# Side-chain replacements in a minibinder for a DUF1877 protein

An arginine near the target's N terminus offers a partner three things at once: a positive charge, a long side chain to lie against, and backbone groups for hydrogen bonding. The target is a DUF1877 domain-containing protein from *Blastopirellula marina*. Every structure and binding outcome here is computed, and none has been measured.

Target sequence: MGVRASLTEISPDAFEQIASGGEPELKDGKRHALDKAWYDYYWMTGSGAAPLKKAITGDCLHPQSSQTLEQFYAGSHDYYAGFASPRFVLELANALSGLTYPDLKQTFAENDRELRDYDWEAFQVLQSAYVEAAAAGNGLMILIA

Starting minibinder, 63 residues: MSRRRRRRRRIVRRKLRRILRSYKRYSKNGKLRNFYLFVIIEFAEMNSDYADEIRRVLEEFLR

Predicted structure:
Amino acid sequence: MGVRASLTEISPDAFEQIASGGEPELKDGKRHALDKAWYDYYWMTGSGAAPLKKAITGDCLHPQSSQTLEQFYAGSHDYYAGFASPRFVLELANALSGLTYPDLKQTFAENDRELRDYDWEAFQVLQSAYVEAAAAGNGLMILIA
Amino acid sequence: MSRRRRRRRRIVRRKLRRILRSYKRYSKNGKLRNFYLFVIIEFAEMNSDYADEIRRVLEEFLR
């Protein structure tokens, strides 16, 4: 309950600065607020869960911040700030767009969880964030705190 | 409800103070100023329902 997440669109140039360990110009990009239902994705296993876990993780960290999602979930850090490259966003937008309600229901069931309407709606917000960012040619900053 | 809200308020205060400590530590010695400013801004937006606590912590930090 006490954990929130947001995905904020960043330009390709800002992502390049992040990847090279530089100082990104992180201007006011579109924000996508995630419901807490995404929190369970980290703990899920199996191939059906992989795109969900990737979507909340991203593919890059600022080299000098060195804060992994694992360290956040282990309680070693108070927040997670990760990044998804424009290429990764495009790949995940395609993968997430292919997931249907029955697909998620099966993935949840394989993890001993019931897929409720609340869970499906939260997934749709995550899916939309990736699809919209991909359409804009943008990356994403992922903040979990 | 009141107990849950008070717990979240304490969490917001604690986490923001730690983010600000990182900002202070790393922004002076490198090219991380914009990164940590962005983290602070996004954290504040994420917790806009606790704006009074966020303002209080920021005022303490800026003294």

The binder meets the target mainly through two helices and a following loop. Each variant is built on the running best, initially the starting design, and compared with it.

## K31R+M46K

In helix 2, binder K31 grazes target G22 and E23. Binder M46 rests against target R4, A5 and L143, and its backbone hydrogen-bonds to R4.

Predicted binding worsens greatly, and the starting design stays. No reliable pose emerges, so contacts cannot explain the loss. A charge at position 46 may sit badly between target R4 and L143, but neither replacement is tested alone.

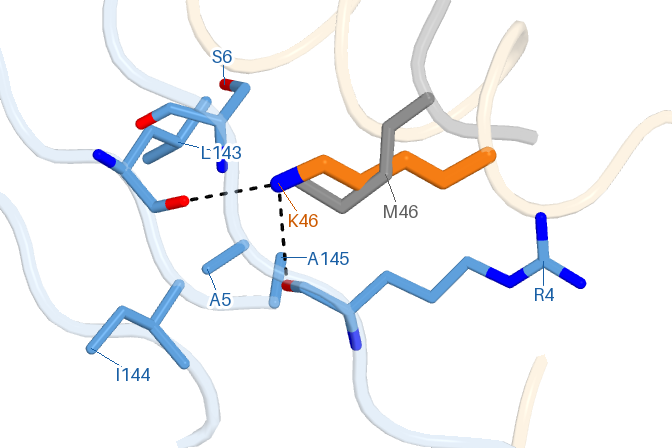
M46K near target R4, A5 and L143, with the old side chain gray, the new one orange and target residues blue. Dashes in these pictures mark polar contacts in a single prediction; some don't hold up in repeat predictions, and the text doesn't count them.

## N47Y

In the binder's loop, N47 only brushes target R4. The N47Y variant looks like a better binder in the prediction and becomes the running best.

The tyrosine lies against target R4 and A145 and hydrogen-bonds to the A145 backbone. Its longer reach probably outweighs the loss of binder R8's hydrogen bond to target G2.

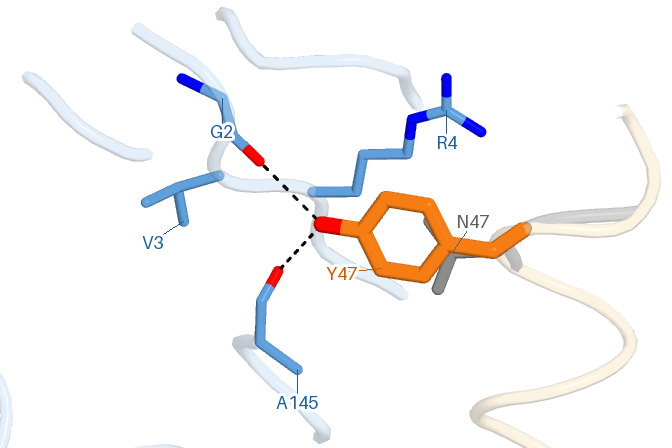
N47Y beside target G2, R4 and A145.

## L32F+R33P+E42Y

In helix 2, binder L32 touches target H62 and Q64, and both L32 and R33 make backbone hydrogen bonds to target E23. Binder E42 hydrogen-bonds to target T8 and forms a salt bridge with target R31.

Computed binding goes down, so the running best stands. Both backbone bonds disappear, and Y42 still touches T8 and R31 without bonding to them, although binder E45 takes over the salt bridge. Proline has no amide hydrogen to donate, which may account for part of the loss.

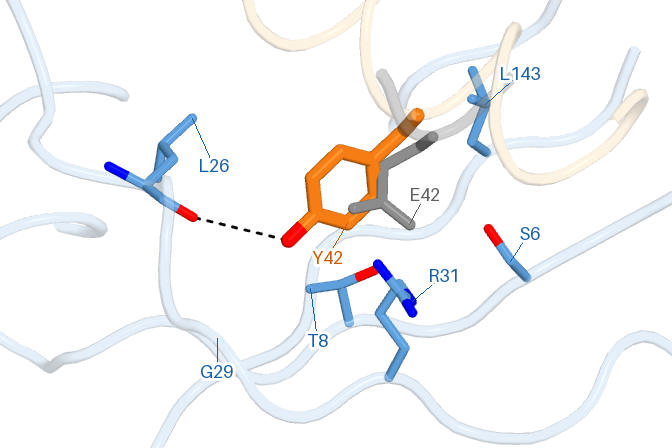
E42Y among target T8, L26 and R31.

## F35L+F43L

Both binder rings belong to helix 2: F35 contacts target S65, A81 and F83, and F43 contacts target A145.

This variant is predicted to bind less tightly than the running best and is dropped. L35 meets target H62 and F83, while L43 scarcely reaches target L143 and A145. One or both leucines may fill the space less well.

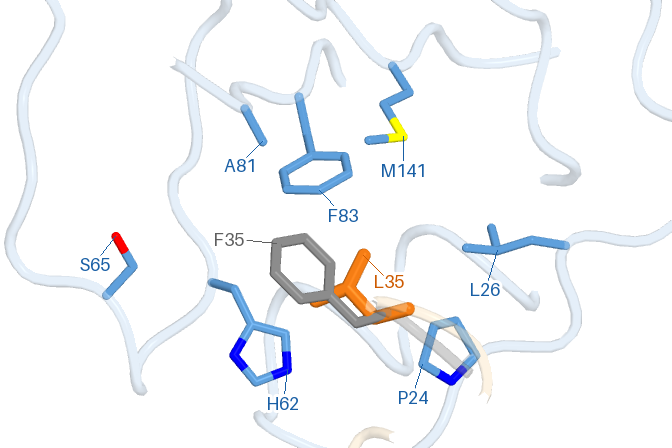
F35L near target H62, S65, A81 and F83.

## I19T+D49N+Y50L

Binder I19, in helix 1, leans on target Y79. In the binder's loop, D49 forms a salt bridge with target R4, which Y50 touches lightly.

Together the replacements greatly weaken the modelled interaction, and none is kept. No dependable pose is available to show why. Losing a nonpolar contact and a charge pair could both contribute.

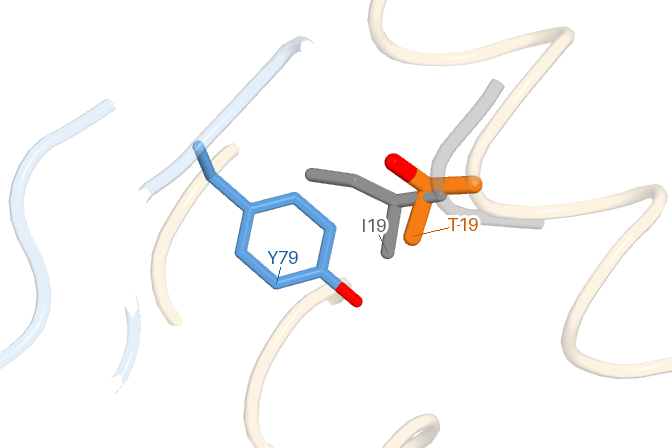
I19T beside target Y79.

## R33V+V39I

In helix 2, binder R33 bonds through its backbone to target E23, and binder V39 touches target Y79.

Predicted binding improves, and both replacements are carried forward. V33 keeps the backbone bond, and I39 reaches target A81 as well as Y79, while binder F35 loses A81. Binder L37 and E42 gain contacts with target L26 and M141, respectively. Isoleucine's extra carbon may improve the fit, though its effect is not isolated.

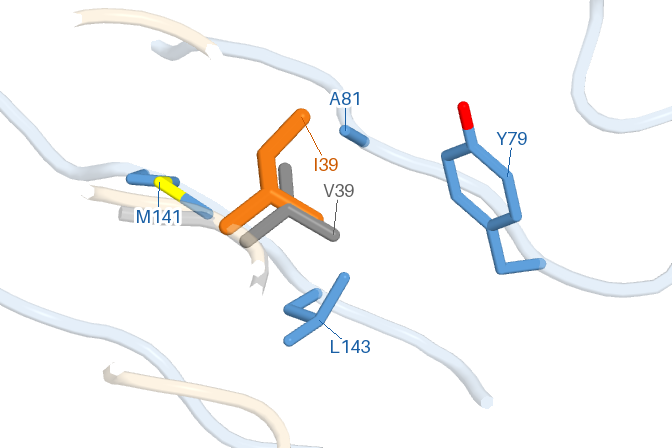
V39I among target Y79, A81 and M141.

## V33R+F35M

Binder V33 and F35 both make backbone hydrogen bonds to target E23, and the ring lies against target H62, S65 and F83.

The V33R+F35M variant is modelled as a better binder and becomes the running best. The restored arginine bonds to the backbone of target G21 and G22, and M35 retains H62 and F83. Binder Y26 gains target Q64, binder I39 trades target Y79 for M141, and binder L32 and N34 lose hydrogen bonds. Flexible methionine may let the helix settle differently, but the pair shares the credit.

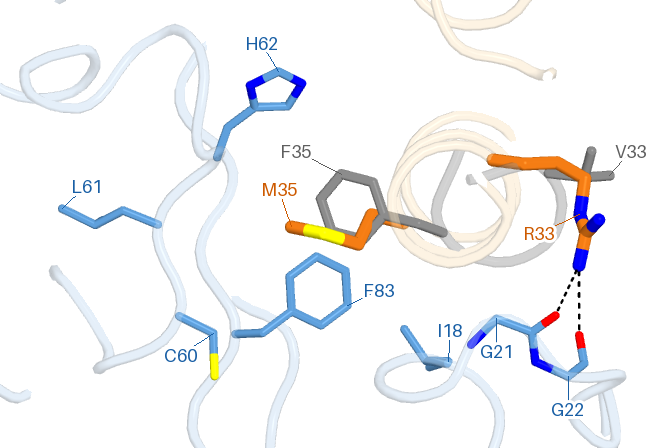
V33R+F35M near target G21, G22, H62 and F83, with the old binder laid onto the new pose.

## M35Y

Binder M35 sits against target H62 and F83. With M35Y, computed binding falls, so methionine stays.

Tyrosine touches the same residues, and binder N34 even gains contacts with target P24 and L26. The contacts do not explain the decline, though a rigid ring with a polar tip may suit this spot less well.

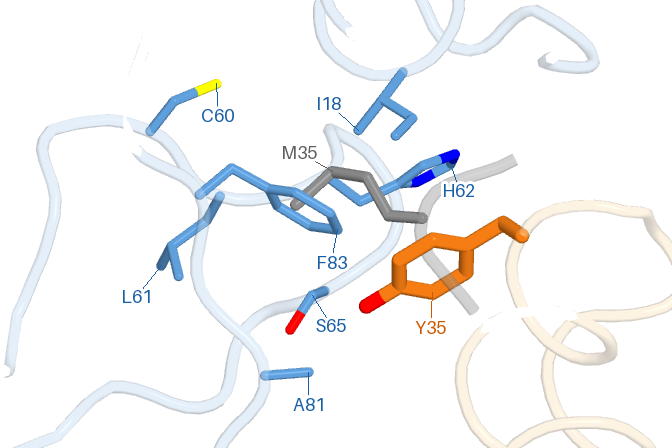
M35Y among target L61, H62 and F83.

## Y47H

Binder Y47 spans target R4 and A145 and bonds to the A145 backbone. The Y47H variant is expected to bind far less tightly than the running best and is discarded.

Histidine retains only R4, although binder M46 now touches A145. Like the original asparagine, it is probably too short to make tyrosine's hydrogen bond.

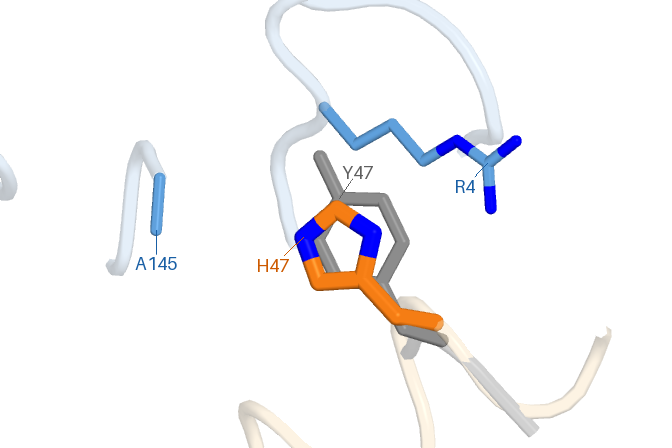
Y47H beside target R4 and A145, with the old binder superimposed on the new pose.

## R33L+M35F

Binder R33 bonds to the backbone of target G21 and G22, while binder M35 contacts target H62 and F83.

The pair sharply weakens the predicted interaction and is not kept. Both new residues make backbone bonds to target E23, and F35 touches target P24, H62, S65 and F83. This resembles the arrangement before V33R+F35M. The cost could lie in losing arginine's bonds, methionine's flexibility, or both.

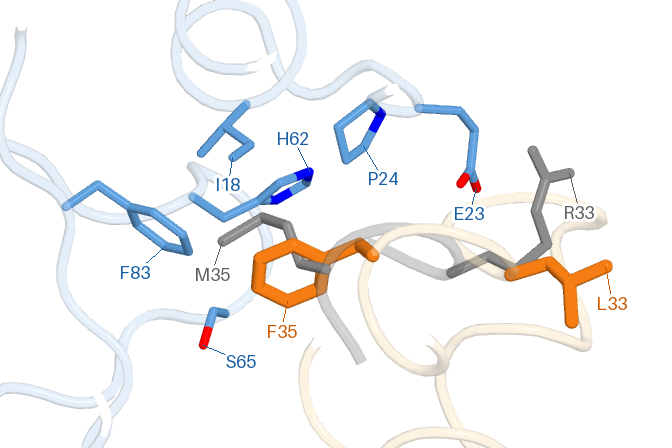
R33L+M35F near target E23, H62 and F83, with the old binder laid onto the new pose.

## R18T

In helix 1, binder R18 lies against target D78 and forms a salt bridge with it. Predicted binding holds steady with R18T, and the running best keeps arginine.

Threonine hydrogen-bonds to D78 and also touches target Y79, while binder K15 and Y47 gain bonds to the target backbone. These gains plausibly offset the missing charge pair.

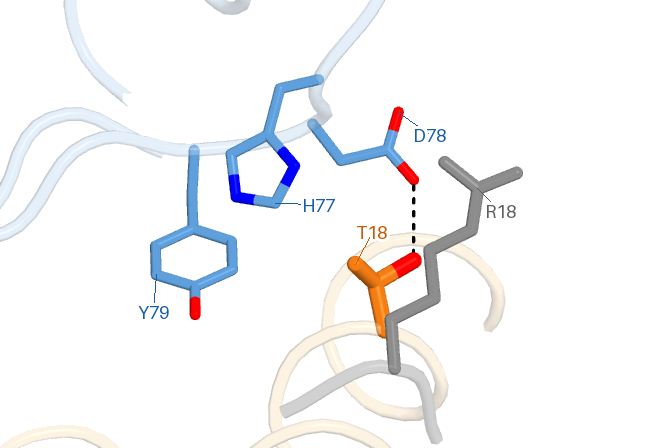
R18T beside target H77, D78 and Y79.

## S22D+E42G+M46Q

Binder S22, in helix 1, grazes target Y79. Binder E42 bonds to target T8 and R31 and touches M141, while binder M46 rests on target R4, A5 and L143.

This variant looks like a better binder in the model, and all three replacements enter the running best. D22 hydrogen-bonds to Y79. Q46 preserves methionine's contacts and adds hydrogen bonds to the backbone of target R4 and S6 and to the S6 side chain. G42 gives up glutamate's bonds, perhaps letting the helix sit closer. Binder K31 gains a bond to target L61, while binder E45 approaches the like-charged target D28. The individual contributions remain unresolved.

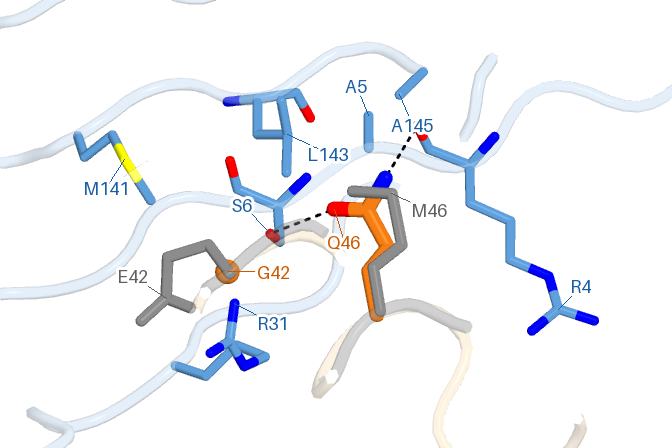
E42G+M46Q among target R4, S6, R31 and L143.

## N34K+Y36F

In helix 2, binder N34 bonds to the backbone of target Q17 and G22 and touches target I18 and P24. Binder Y36 hydrogen-bonds to target H62 and Y79.

Computed binding drops steeply, leaving the running best unchanged. K34 gains a salt bridge with target E23 but loses Q17 and I18. F36, lacking a hydroxyl, loses both hydrogen bonds. The new charge pair apparently cannot make up for these losses.

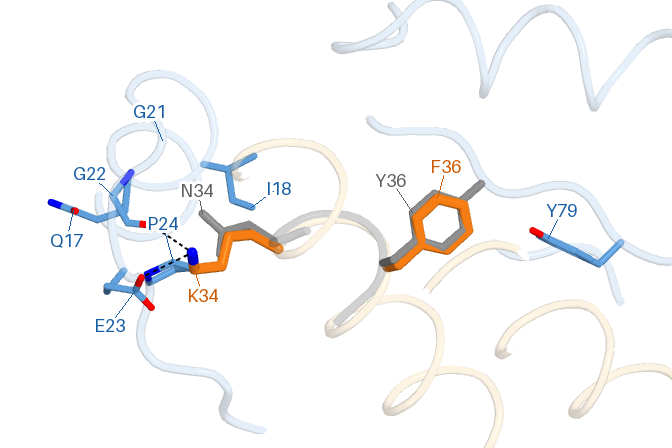
N34K+Y36F near target Q17, G22, E23 and Y79.

## R18A+G42Y+Y47M

Binder R18 pairs with target D78, binder G42 hardly reaches target M141 and L143, and binder Y47 spans target R4 and A145.

The variant is predicted to bind less tightly and is set aside. A18 touches target D78 and Y79 without a salt bridge, and M47 keeps its neighbors without the hydrogen bond. Y42 contacts target T8 and M141 and bonds to the backbone of target K27. The lost bonds or the added bulk could be responsible.

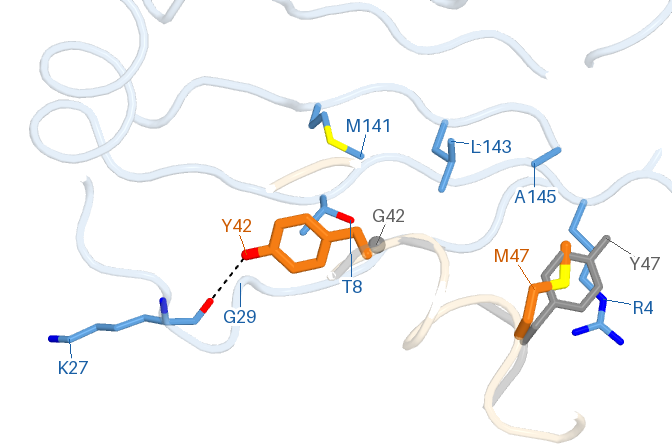
G42Y+Y47M among target R4, T8, K27, M141 and A145.

## Y36D+F38Y+G42E

Binder Y36 bonds to target H62 and Y79, and binder G42 makes little contact. Between them, F38 nestles among target I10, I18, P24, L26 and F83.

These replacements greatly weaken the modelled interaction and are dropped. E42 regains bonds to target T8 and R31, and Y38 bonds to the backbone of target E25 but leaves F83. D36 loses both of tyrosine's bonds, and binder K31 loses target A19 and L61. Aspartate is probably too short, and a hydroxyl at 38 may suit its nonpolar surroundings poorly.

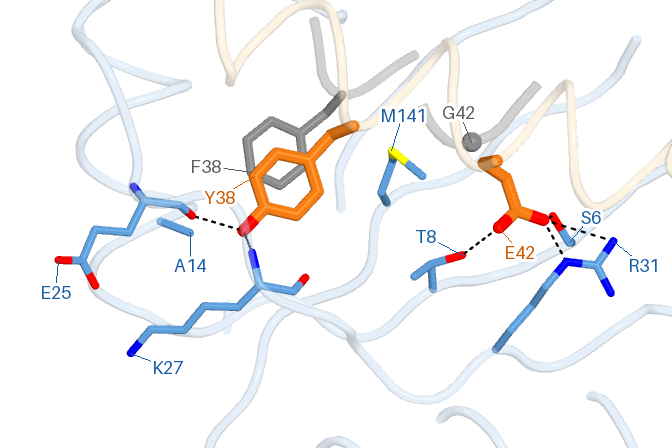
F38Y+G42E near target T8, E25, R31 and M141.

## E45H+Q46V

Near the end of helix 2, binder E45 lies against the negatively charged target D28, and binder Q46 hydrogen-bonds to target R4 and S6.

Predicted binding worsens greatly, and the running best stands. H45 rests on target R31, removing the like-charge pairing. V46 keeps its backbone bond to R4 but cannot make glutamine's side-chain bonds, and binder K31, N34 and F38 also lose contacts. A short, branched residue at 46 may unsettle the helix, although histidine could contribute too.

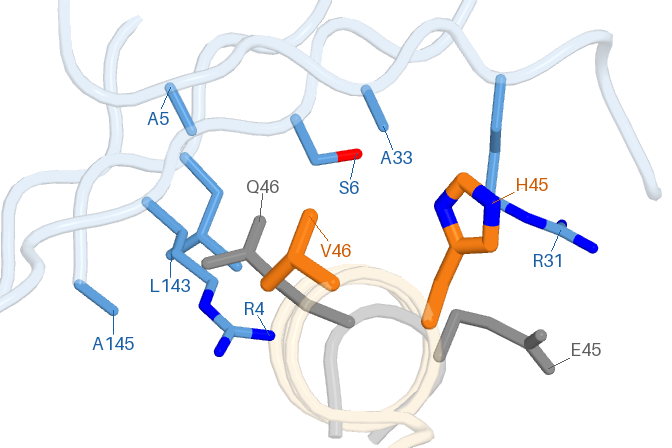
E45H+Q46V among target R4, S6 and R31.

## S22D+F35M+V39I+E42G+M46Q+N47Y

The overall best design carries these six replacements, with position 33 back at its original arginine. It is predicted to bind far better than the start, and its interface is modelled with confidence.

Final sequence: MSRRRRRRRRIVRRKLRRILRDYKRYSKNGKLRNMYLFIIIGFAEQYSDYADEIRRVLEEFLR

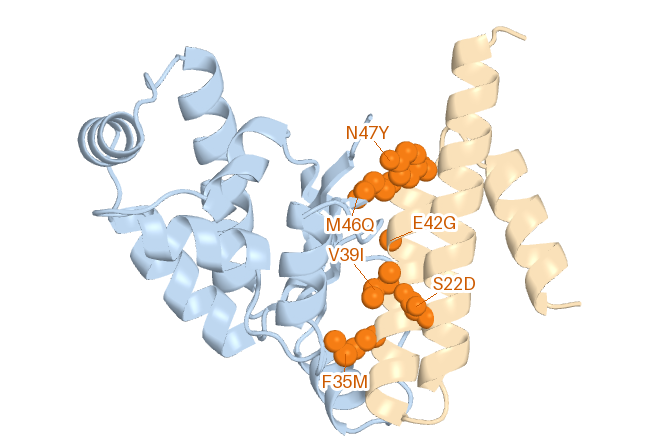
The whole final complex, with the target pale blue, the binder pale orange and side chains that differ from the start as orange spheres.

## What this target wants from a binder

The predictions favor a nonpolar center on helix 2. Binder M35, F38 and I39 gather around target F83, with F38 also reaching target I10, I18, P24 and L26. At position 35, methionine fares better than tyrosine in a direct comparison.

Around that center, they favor side chains that reach hydrogen-bond partners. The clearest case is binder Y47, which bonds to the backbone of target A145 and outperforms both asparagine and histidine. Support for binder Q46 at target R4 and S6, binder N34 at target Q17 and G22, and binder D22 and Y36 at target Y79 comes only from combined replacements. So does support for glycine at 42 and for binder D49 opposite target R4. Position 18 tolerates threonine in place of arginine.

The predictions disfavor variants that put lysine or valine at 46, remove the tyrosine at 36, or return a large side chain to 42, though each was tried alongside other changes. They also caution against trading established hydrogen bonds and close packing for a new salt bridge.